Reshaping an antibody against a VapC toxin

A phenylalanine on one of the target's helices, flanked by leucines and acidic side chains, marks the site. The target is a type II toxin-antitoxin VapC family toxin from Cyanophyceae, and the binder is an antibody Fv. Structures and outcomes here are model predictions, so experiments might disagree.

Target sequence: MTLDYVLDSNIFILLFNDQLDEPIPEGRLGFSVITEIELLSFAGLSDEDGQLIRQQLQVLERLPLDEAVSERAIRLRRRFRLKTPDAIVVASALVADAVLLTNDQQLLGVEGLRARALKMREAR

Starting binder: VH: EVQLLESGGGLVQPGGSLRLSCAASGFTISDYNMAWVRQAPGKGLEWVSLLRADGGDTYYADSVKGRFTISRDNSKNTLFLQMNRLRVEDTAVYFCVRLSGKLFRRFDLWGRGTLVTVSS VL: DIQMTQSPSTLSASVGDRVTMTCRASQTILIQVAWYQQKPGKAPKLLIYQASNLHSGIPSRFSGSGSGTEFTLTISSLQPDDVATYYCQQSQGDYTFGLGTKVEIK

The two are predicted to dock like this:
Amino acid sequence: MTLDYVLDSNIFILLFNDQLDEPIPEGRLGFSVITEIELLSFAGLSDEDGQLIRQQLQVLERLPLDEAVSERAIRLRRRFRLKTPDAIVVASALVADAVLLTNDQQLLGVEGLRARALKMREAR
Amino acid sequence: EVQLLESGGGLVQPGGSLRLSCAASGFTISDYNMAWVRQAPGKGLEWVSLLRADGGDTYYADSVKGRFTISRDNSKNTLFLQMNRLRVEDTAVYFCVRLSGKLFRRFDLWGRGTLVTVSS
Amino acid sequence: DIQMTQSPSTLSASVGDRVTMTCRASQTILIQVAWYQQKPGKAPKLLIYQASNLHSGIPSRFSGSGSGTEFTLTISSLQPDDVATYYCQQSQGDYTFGLGTKVEIK
């Protein structure tokens, strides 16, 4: 399986709220099970919006929390003191040999991770 | 009941200015992202500007940056587009538009439009 | 910039026909597509959002499909009230519209 990018929650939130100033890059796109949980579990989410999020995710590659991801996440937590959700997201990108799209400054700084922020719209 | 009504269009010379107004009724404009979309005669639709409900951030298409300013007056429930240094290519019907949805925003309510003609 | 190419530019069909029009994005836009109907002298009206979701109050003869780069609007049984120009729109990054498909009754 070849993936080009793994998107974390903050990129999806920016996309849904119309706050990106560049398109999502072309390629094969995936997301971690953690990202799915975070997008579908925030307080006040209507059933309609939840269905729309599921529709968006259905056309992307869902990355499972399997043994390879778990083992990598364990090492990441030990080395970088990442919270477990972040470690799983980073591990998913590493196992998939993909660039992590994220605007989270902590994740952008993880050694050995290819990570890229997307440009946000600038207010005038 | 729920509607948008634009006004302020007219004939103007190149280099001139106009201010468009959009009166909202049946809803509070400060609760929604609001936008302007234009359509040149015989042509398709082009997004012009957006004003966010939260925080009041503004965004502009490259073709109008630095010349146009979107704003609102909440006490009058009215959206504005100040258009400066107008060019012939700005000739269009200008629509006031509401964006709906917390996520997956879409242009769900359109005004009838107001015509701006930029000609010598 | 993401460009949206609509085809055909003009479509003639009879009342009751199934009509299909397409919109192609210059790069993948996932399912971030909306469709609008515009009658002469009138403002556009939202039909479909996020590729396939029917907006409230729109007749069920309208449907949308597609993902990635190719999207389709279908009218299952063309009615006289459906004579209009149809625009697709992407909302990934900016709000680029297609040039429209004009639907006529022959």
């Amino acid at each position: 399986m070849t993936l080009d990018y793994v998107l974390d929650s903050n990129i999806f939130i920016l996309l849904f709220n119309d706050q990106l100033d560049e398109p999502i890059p072309e390629g094969r796109l995936g997301f971690s099970v953690i990202t799915e949980i975070e997008l579908l579990s925030f307080a006040g989410l209507s059933d309609e919006d939840g269905q729309l999020i599921r529709q968006q995710l259905q056309v992307l590659e869902r990355l499972p929390l399997d043994e390879a991801v778990s083992e990598r996440a364990i090492r990441l937590r030990r080395r970088f003191r990442l919270k477990t959700p972040d470690a799983i997201v980073v591990a998913s990108a590493l196992v998939a040999d993909a660039v992590l799209l994220t605007n989270d400054q902590q994740l952008l700084g993880v050694e050995g991770l290819r990570a890229r922020a997307l440009k946000m719209r600038e207010a005038r | 009941e729920v509607q948008l009504l634009e006004s302020g269009g007219g004939l103007v010379q190149p280099g001139g200015s106009l201010r468009l107004s959009c009166a909202a009724s049946g809803f509070t404009i400060s609760d929604y992202n609001m936008a302007w979309v234009r359509q040149a005669p015989g042509k398709g639709l082009e997004w012009v500007s957006l004003l966010r409900a939260d925080g009041g951030d503004t965004y502009y298409a490259d073709s109008v940056k630095g010349r146009f300013t979107i704003s609102r007056d909440n006490s009058k429930n009215t959206l504005f587009l100040q258009m400066n240094r107008l060019r012939v290519e700005d000739t269009a019907v200008y629509f006031c538009v509401r964006l709906s949805g917390k996520l997956f925003r879409r242009f769900d309510l359109w005004g009838r439009g107001t015509l701006v003609t930029v000609s010598s | 910039d993401i460009q949206m190419t609509q085809s055909p530019s003009t479509l003639s069909a009879s009342v009751g026909d199934r009509v299909t029009m397409t919109c192609r994005a210059s790069q993948t836009i996932l399912i971030q597509v909306a469709w609008y109907q515009q009658k002469p002298g009138k403002a556009p009206k939202l039909l479909i959002y996020q590729a396939s979701n029917l907006h409230s109050g729109i007749p069920s003869r309208f449907s949308g499909s597609g993902s990635g780069t190719e999207f389709t609007l279908t009218i299952s049984s063309l009615q006289p009230d459906d004579v209009a120009t149809y625009y697709c729109q992407q909302s990934q990054g900016d709000y680029t519209f297609g040039l429209g498909t004009k639907v006529e009754i022959k």

Numbering runs sequentially along each chain. Binder residues carry HC (heavy chain) or LC (light chain); all others are the target's. Each mutant is built on the best design so far and compared with it.

1. What happens with HC F104R in CDR-H3 and LC L30P in CDR-L1? Prediction: the mutant is a much poorer predicted binder. Originally, HC Phe104 rests against Phe16, Leu52 and Ile53, and LC Leu30 against Gln56. Charge in a greasy patch or proline in a loop could each be disruptive, but the mutant cannot be placed reliably enough to tell.

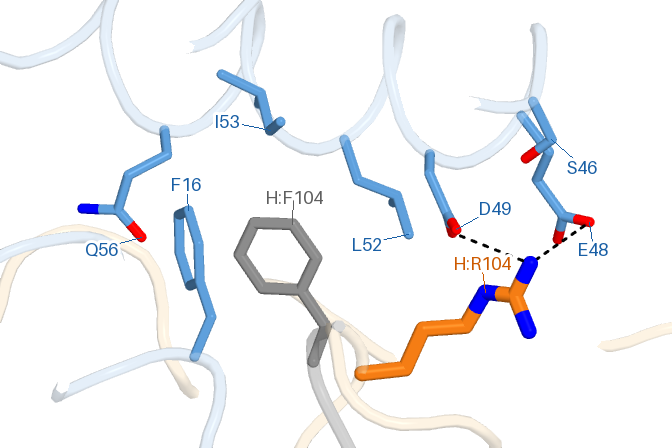
HC F104R near Phe16, Leu52 and Ile53, with the old side chain gray, the new one orange and target residues blue. In every panel, a dashed line is a polar contact in that particular model; the text goes by what most predictions agree on, which may be fewer bonds.

2. What about HC L50V and HC D57G, both in CDR-H2? Prediction: this is a comparable predicted binder, so the starting design stays. Neither side chain at HC 50 steadily touches the target. HC Asp57 lies against Ala123, whereas glycine only grazes that loop, suggesting a dispensable contact.

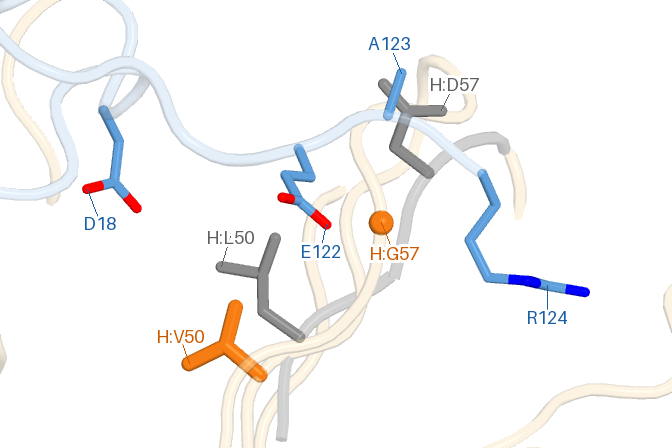
HC D57G and HC L50V, with Asp18, Glu122, Ala123 and Arg124.

3. How do LC N53D in CDR-L2 and LC D94L in CDR-L3 fare? Prediction: they make a far poorer predicted binder. LC Asn53 hydrogen-bonds to Gln55, and LC Asp94 brushes Arg121. Aspartate cannot donate a hydrogen bond as asparagine does, and leucine removes a charge near an arginine, but without a trustworthy modelled complex these remain guesses.

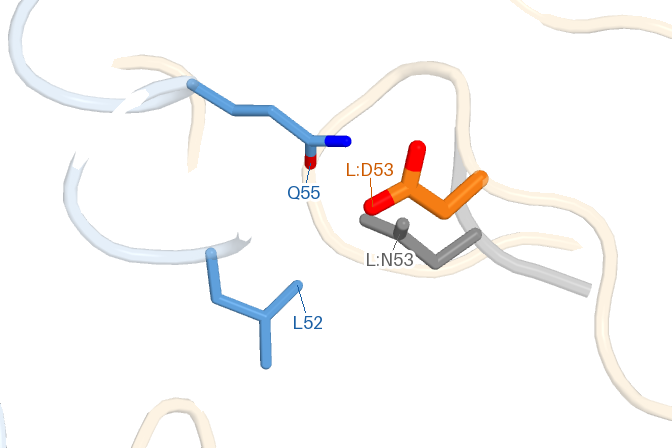
LC N53D, with Leu52 and Gln55.

4. What follows from LC I31L in CDR-L1 and LC Y49R in the framework? Prediction: a much better predicted binder, which becomes the best design so far. LC Leu31 keeps isoleucine's contacts with Gln55, Gln56 and Val59. LC Arg49 still touches Leu52, but trades tyrosine's hydrogen bond to Glu48 for salt bridges with Glu48 and Asp49. Meanwhile HC Arg106 switches from Glu48 to Asp18. Charge matching may help, though so may leucine's shape.

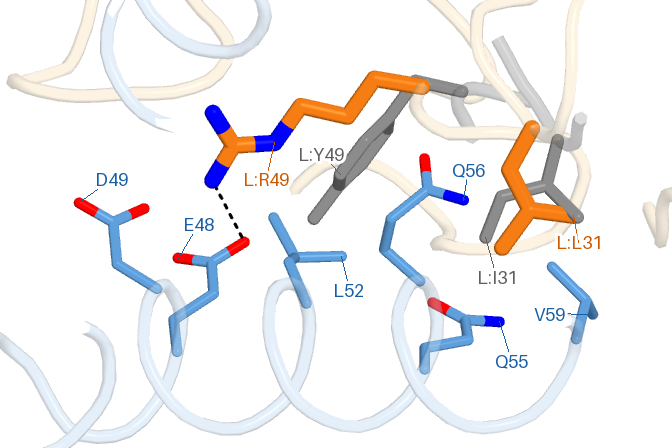
LC I31L and LC Y49R, with Glu48, Asp49, Leu52, Gln55, Gln56 and Val59.

5. Where do HC R52K in CDR-H2 and the reversal LC R49Y lead? Prediction: to a poorer predicted binder. HC Lys52 keeps arginine's hydrogen bond to the Asn17 backbone but loses Gln19. LC Tyr49 exchanges the salt bridges for a hydrogen bond to Glu48. Either loss could matter.

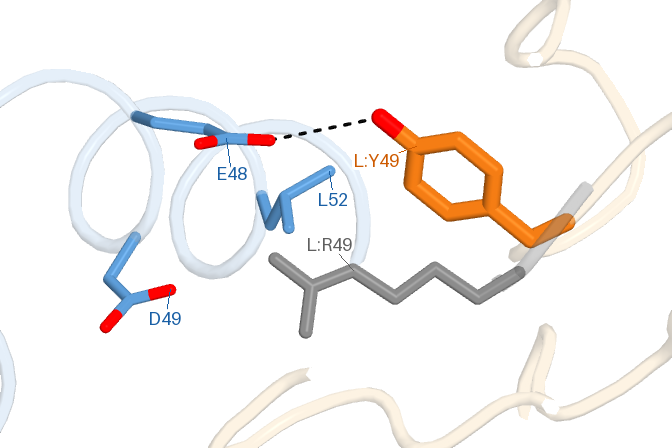
LC R49Y, with Glu48, Asp49 and Leu52.

6. And LC L31K with LC Q92N in CDR-L3? Prediction: the pair gives a much poorer predicted binder. LC Lys31 touches Val59 and bonds to Gln56 through its backbone, but no longer packs against Gln55. The shorter LC Asn92 scarcely reaches Leu15, Pro23 and Ile24, which glutamine covers. Looser packing at both positions is a plausible cause.

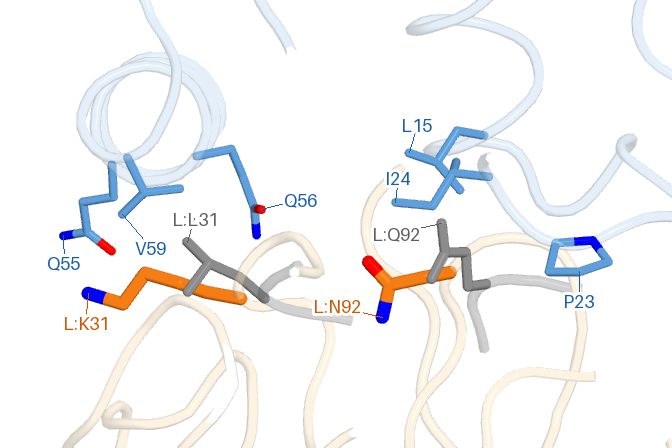
LC Q92N and LC L31K, with Leu15, Pro23, Ile24, Gln55, Gln56 and Val59.

7. What comes of LC L30I together with LC Q50Y in CDR-L2? Prediction: a far poorer predicted binder results. Beforehand, LC Leu30 meets Gln56 and LC Gln50 meets Leu52. Different branching or a bulky ring might crowd this helix, but the mutant's placement is too uncertain to show it.

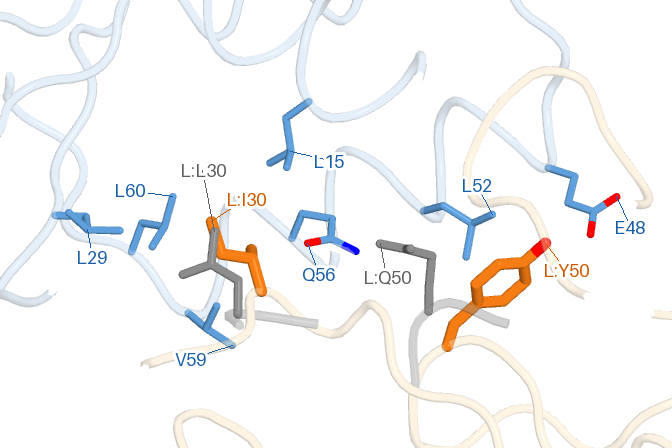
LC L30I and LC Q50Y, with Leu52, Gln56, Val59 and Leu60.

8. Suppose we make HC R52Q and, in CDR-H3, HC R105D? Prediction: this mutant is a much poorer predicted binder. Both arginines hydrogen-bond to Asn17, and neither replacement does. HC Gln52 just skims Gln19, and HC Asp105 skims Phe16 and Asp18. Shorter reach and negative charge beside Asp18 are likely liabilities.

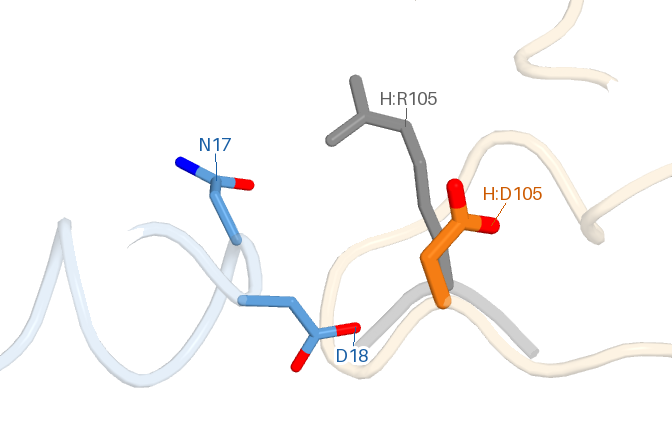
HC R105D, with Asn17 and Asp18.

9. What do HC D57V and HC F104Y do? Prediction: they yield a far poorer predicted binder. HC Val57 keeps the Ala123 contact. HC Tyr104 still touches Phe16 and Leu52 and gains a hydrogen bond to the Leu52 backbone, but loses Ile53 and the backbone bond to Phe16. The hydroxyl may displace the ring, although valine could also contribute.

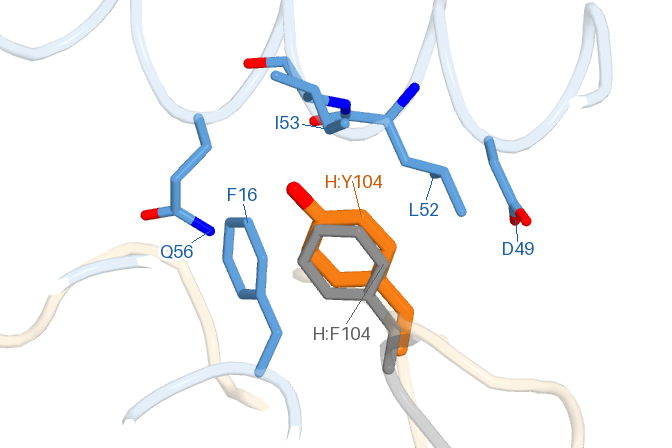
HC F104Y, with Phe16, Leu52 and Ile53.

10. What if LC Q92N comes with LC Y95F, also in CDR-L3? Prediction: we get a better predicted binder, and both replacements are carried forward. LC Asn92 gives up Leu15, stays against Pro23 and Ile24, and hydrogen-bonds to the Ile24 backbone. LC Phe95 rests on Asp18 without tyrosine's hydrogen bond. Mutant 6 shares this asparagine, so its effect may depend on the accompanying replacement.

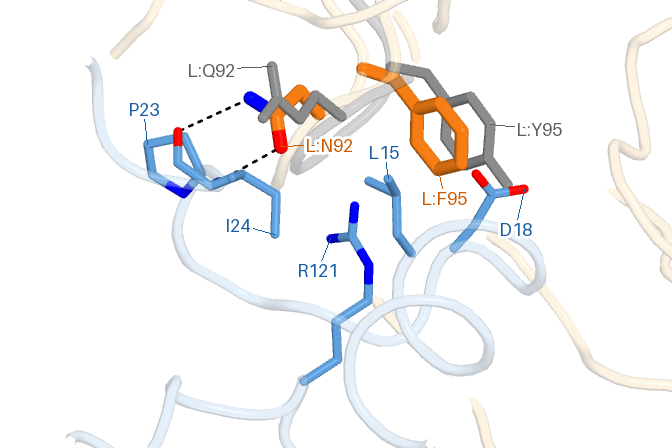
LC Q92N and LC Y95F, with Leu15, Asp18, Pro23 and Ile24.

11. How about HC F104N with LC G93Y in CDR-L3? Prediction: the result is a much poorer predicted binder. LC Tyr93 retains glycine's backbone bond to Arg121 and spreads across the loop from Leu20 to Pro23. Small, polar HC Asn104 hardly reaches Phe16 and Leu52 and loses Ile53. Lost hydrophobic packing may outweigh the added contact, or tyrosine may itself strain its loop.

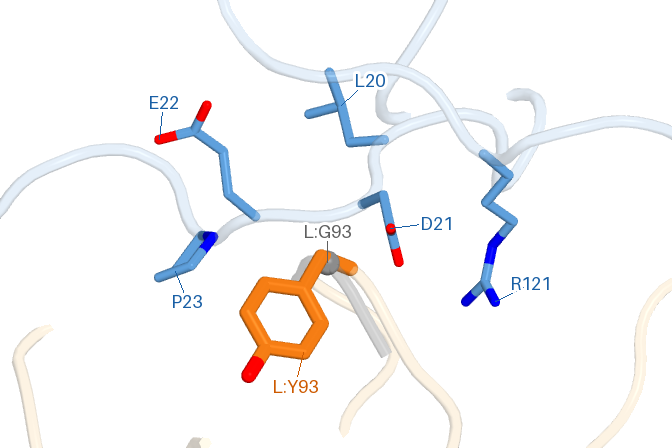
LC G93Y, with Leu20, Asp21, Glu22, Pro23 and Arg121.

12. What does LC L31K do alongside LC G93A? Prediction: it is a poorer predicted binder that emerges. LC Lys31 keeps Gln55 and Gln56 but loses Val59 and its backbone bond to Gln56. LC Ala93 touches Glu22 and Pro23 while losing the backbone bond to Arg121, though LC Asp94 now forms a salt bridge there. Both mutants with LC Lys31 fall behind, hinting that leucine suits this partly hydrophobic surface better.

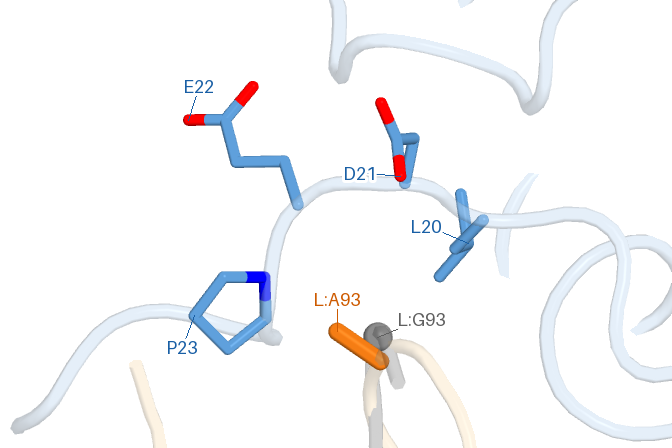
LC G93A, with Leu20, Asp21, Glu22 and Pro23.

13. What happens when LC Q32R in CDR-L1 accompanies LC R49Y? Prediction: this is a better predicted binder and the new best design so far. Like glutamine, LC Arg32 touches Leu15, but it adds a hydrogen bond to that backbone and a salt bridge with Asp18. LC Tyr49 drops arginine's salt bridges, bonding to Glu48 and resting on Leu52. HC Phe104 loses Phe16 and Leu52, while HC Leu103 gains Asp49 and Ile53. The Asp18 pairing may compensate for the losses; evidently arginine at LC 49 is not essential.

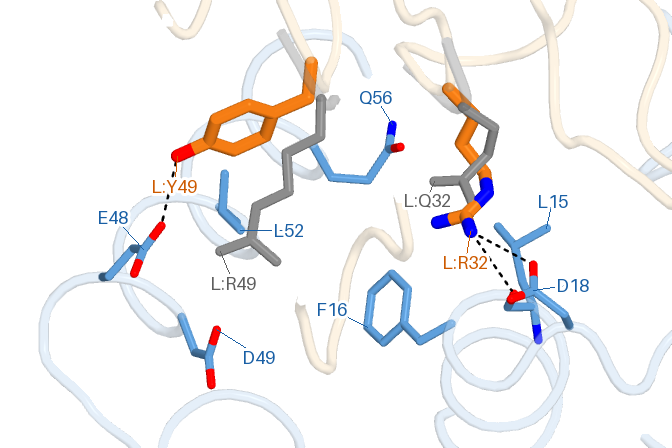
LC Q32R and LC R49Y, with Leu15, Asp18, Glu48, Asp49 and Leu52.

14. How do HC T58S in CDR-H2 and HC L103F in CDR-H3 compare? Prediction: the mutant is a similar predicted binder and is not kept. Either side chain at HC 58 only brushes the target's tail. HC Phe103 preserves leucine's contacts with Phe16, Asp49 and Ile53 and adds Leu45, so there seems to be room for a ring, without clear benefit.

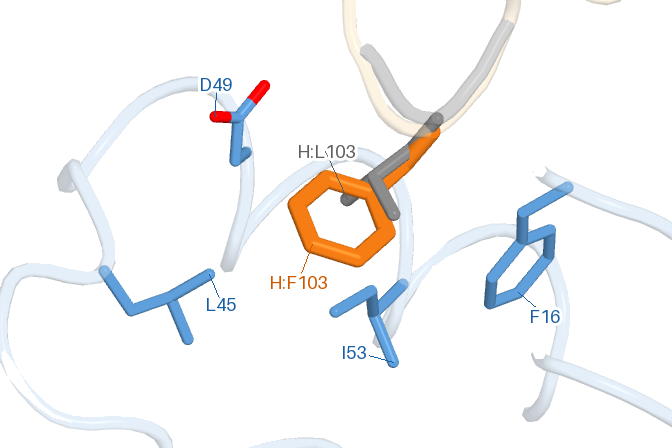
HC L103F, with Phe16, Leu45, Asp49 and Ile53.

15. What about HC R105H with LC R32Y? Prediction: together they make a far poorer predicted binder. HC His105 lies against Asn17 and bonds to Asp18, but loses arginine's hydrogen bonds to Asn17 and the Phe16 backbone. LC Tyr32 keeps only the packing against Leu15. HC Phe104 regains the hydrophobic patch, yet this apparently cannot offset losing both arginines.

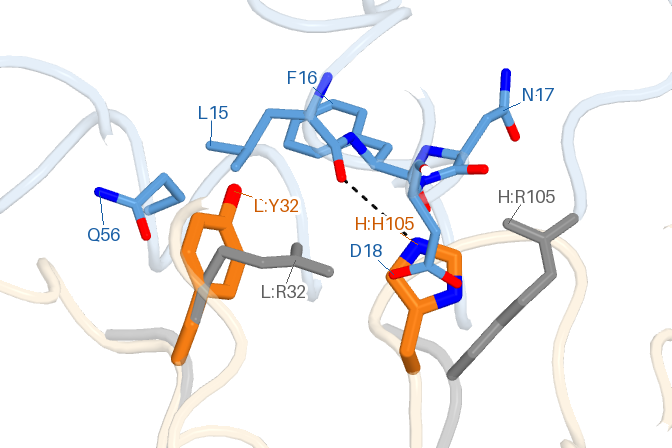
HC R105H and LC R32Y, with Leu15, Phe16, Asn17 and Asp18.

The overall best is mutant 13, a much better predicted binder than the start. It carries LC I31L, Q32R, Q92N and Y95F, with tyrosine restored at LC 49.

Final binder: VH: EVQLLESGGGLVQPGGSLRLSCAASGFTISDYNMAWVRQAPGKGLEWVSLLRADGGDTYYADSVKGRFTISRDNSKNTLFLQMNRLRVEDTAVYFCVRLSGKLFRRFDLWGRGTLVTVSS VL: DIQMTQSPSTLSASVGDRVTMTCRASQTILLRVAWYQQKPGKAPKLLIYQASNLHSGIPSRFSGSGSGTEFTLTISSLQPDDVATYYCQQSNGDFTFGLGTKVEIK

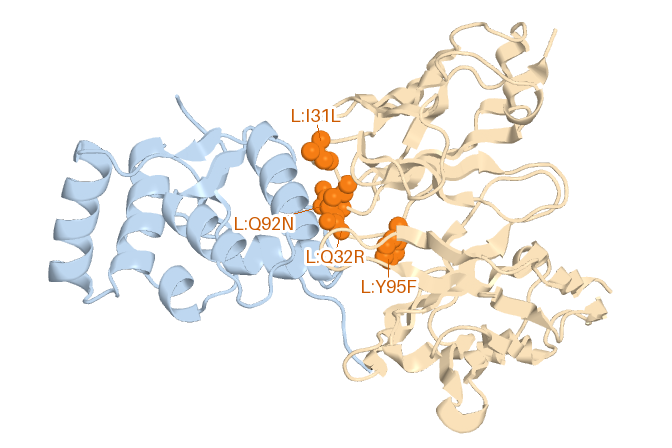
The final complex, with the target pale blue, the binder pale orange and changed side chains as orange spheres.

What, then, does this target want? Remembering that replacements come in pairs, the predictions favor long, positive hydrogen-bond donors around Leu15 to Asp18: arginines at LC 32, HC 52 and HC 105. They favor leucine or phenylalanine at HC 103 against Phe16 and Ile53, and leucines at LC 30 and LC 31 along the stretch from Gln55 to Leu60. Glu48 accepts tyrosine or arginine at LC 49, while LC Asn92, paired with LC Phe95, suits the Ile24 backbone.

The predictions discourage lysine at LC 31, acid beside Asp18, and exchanging LC Gly93. They also discourage polar replacements of HC Phe104, even though that ring makes no steady contact in the final design.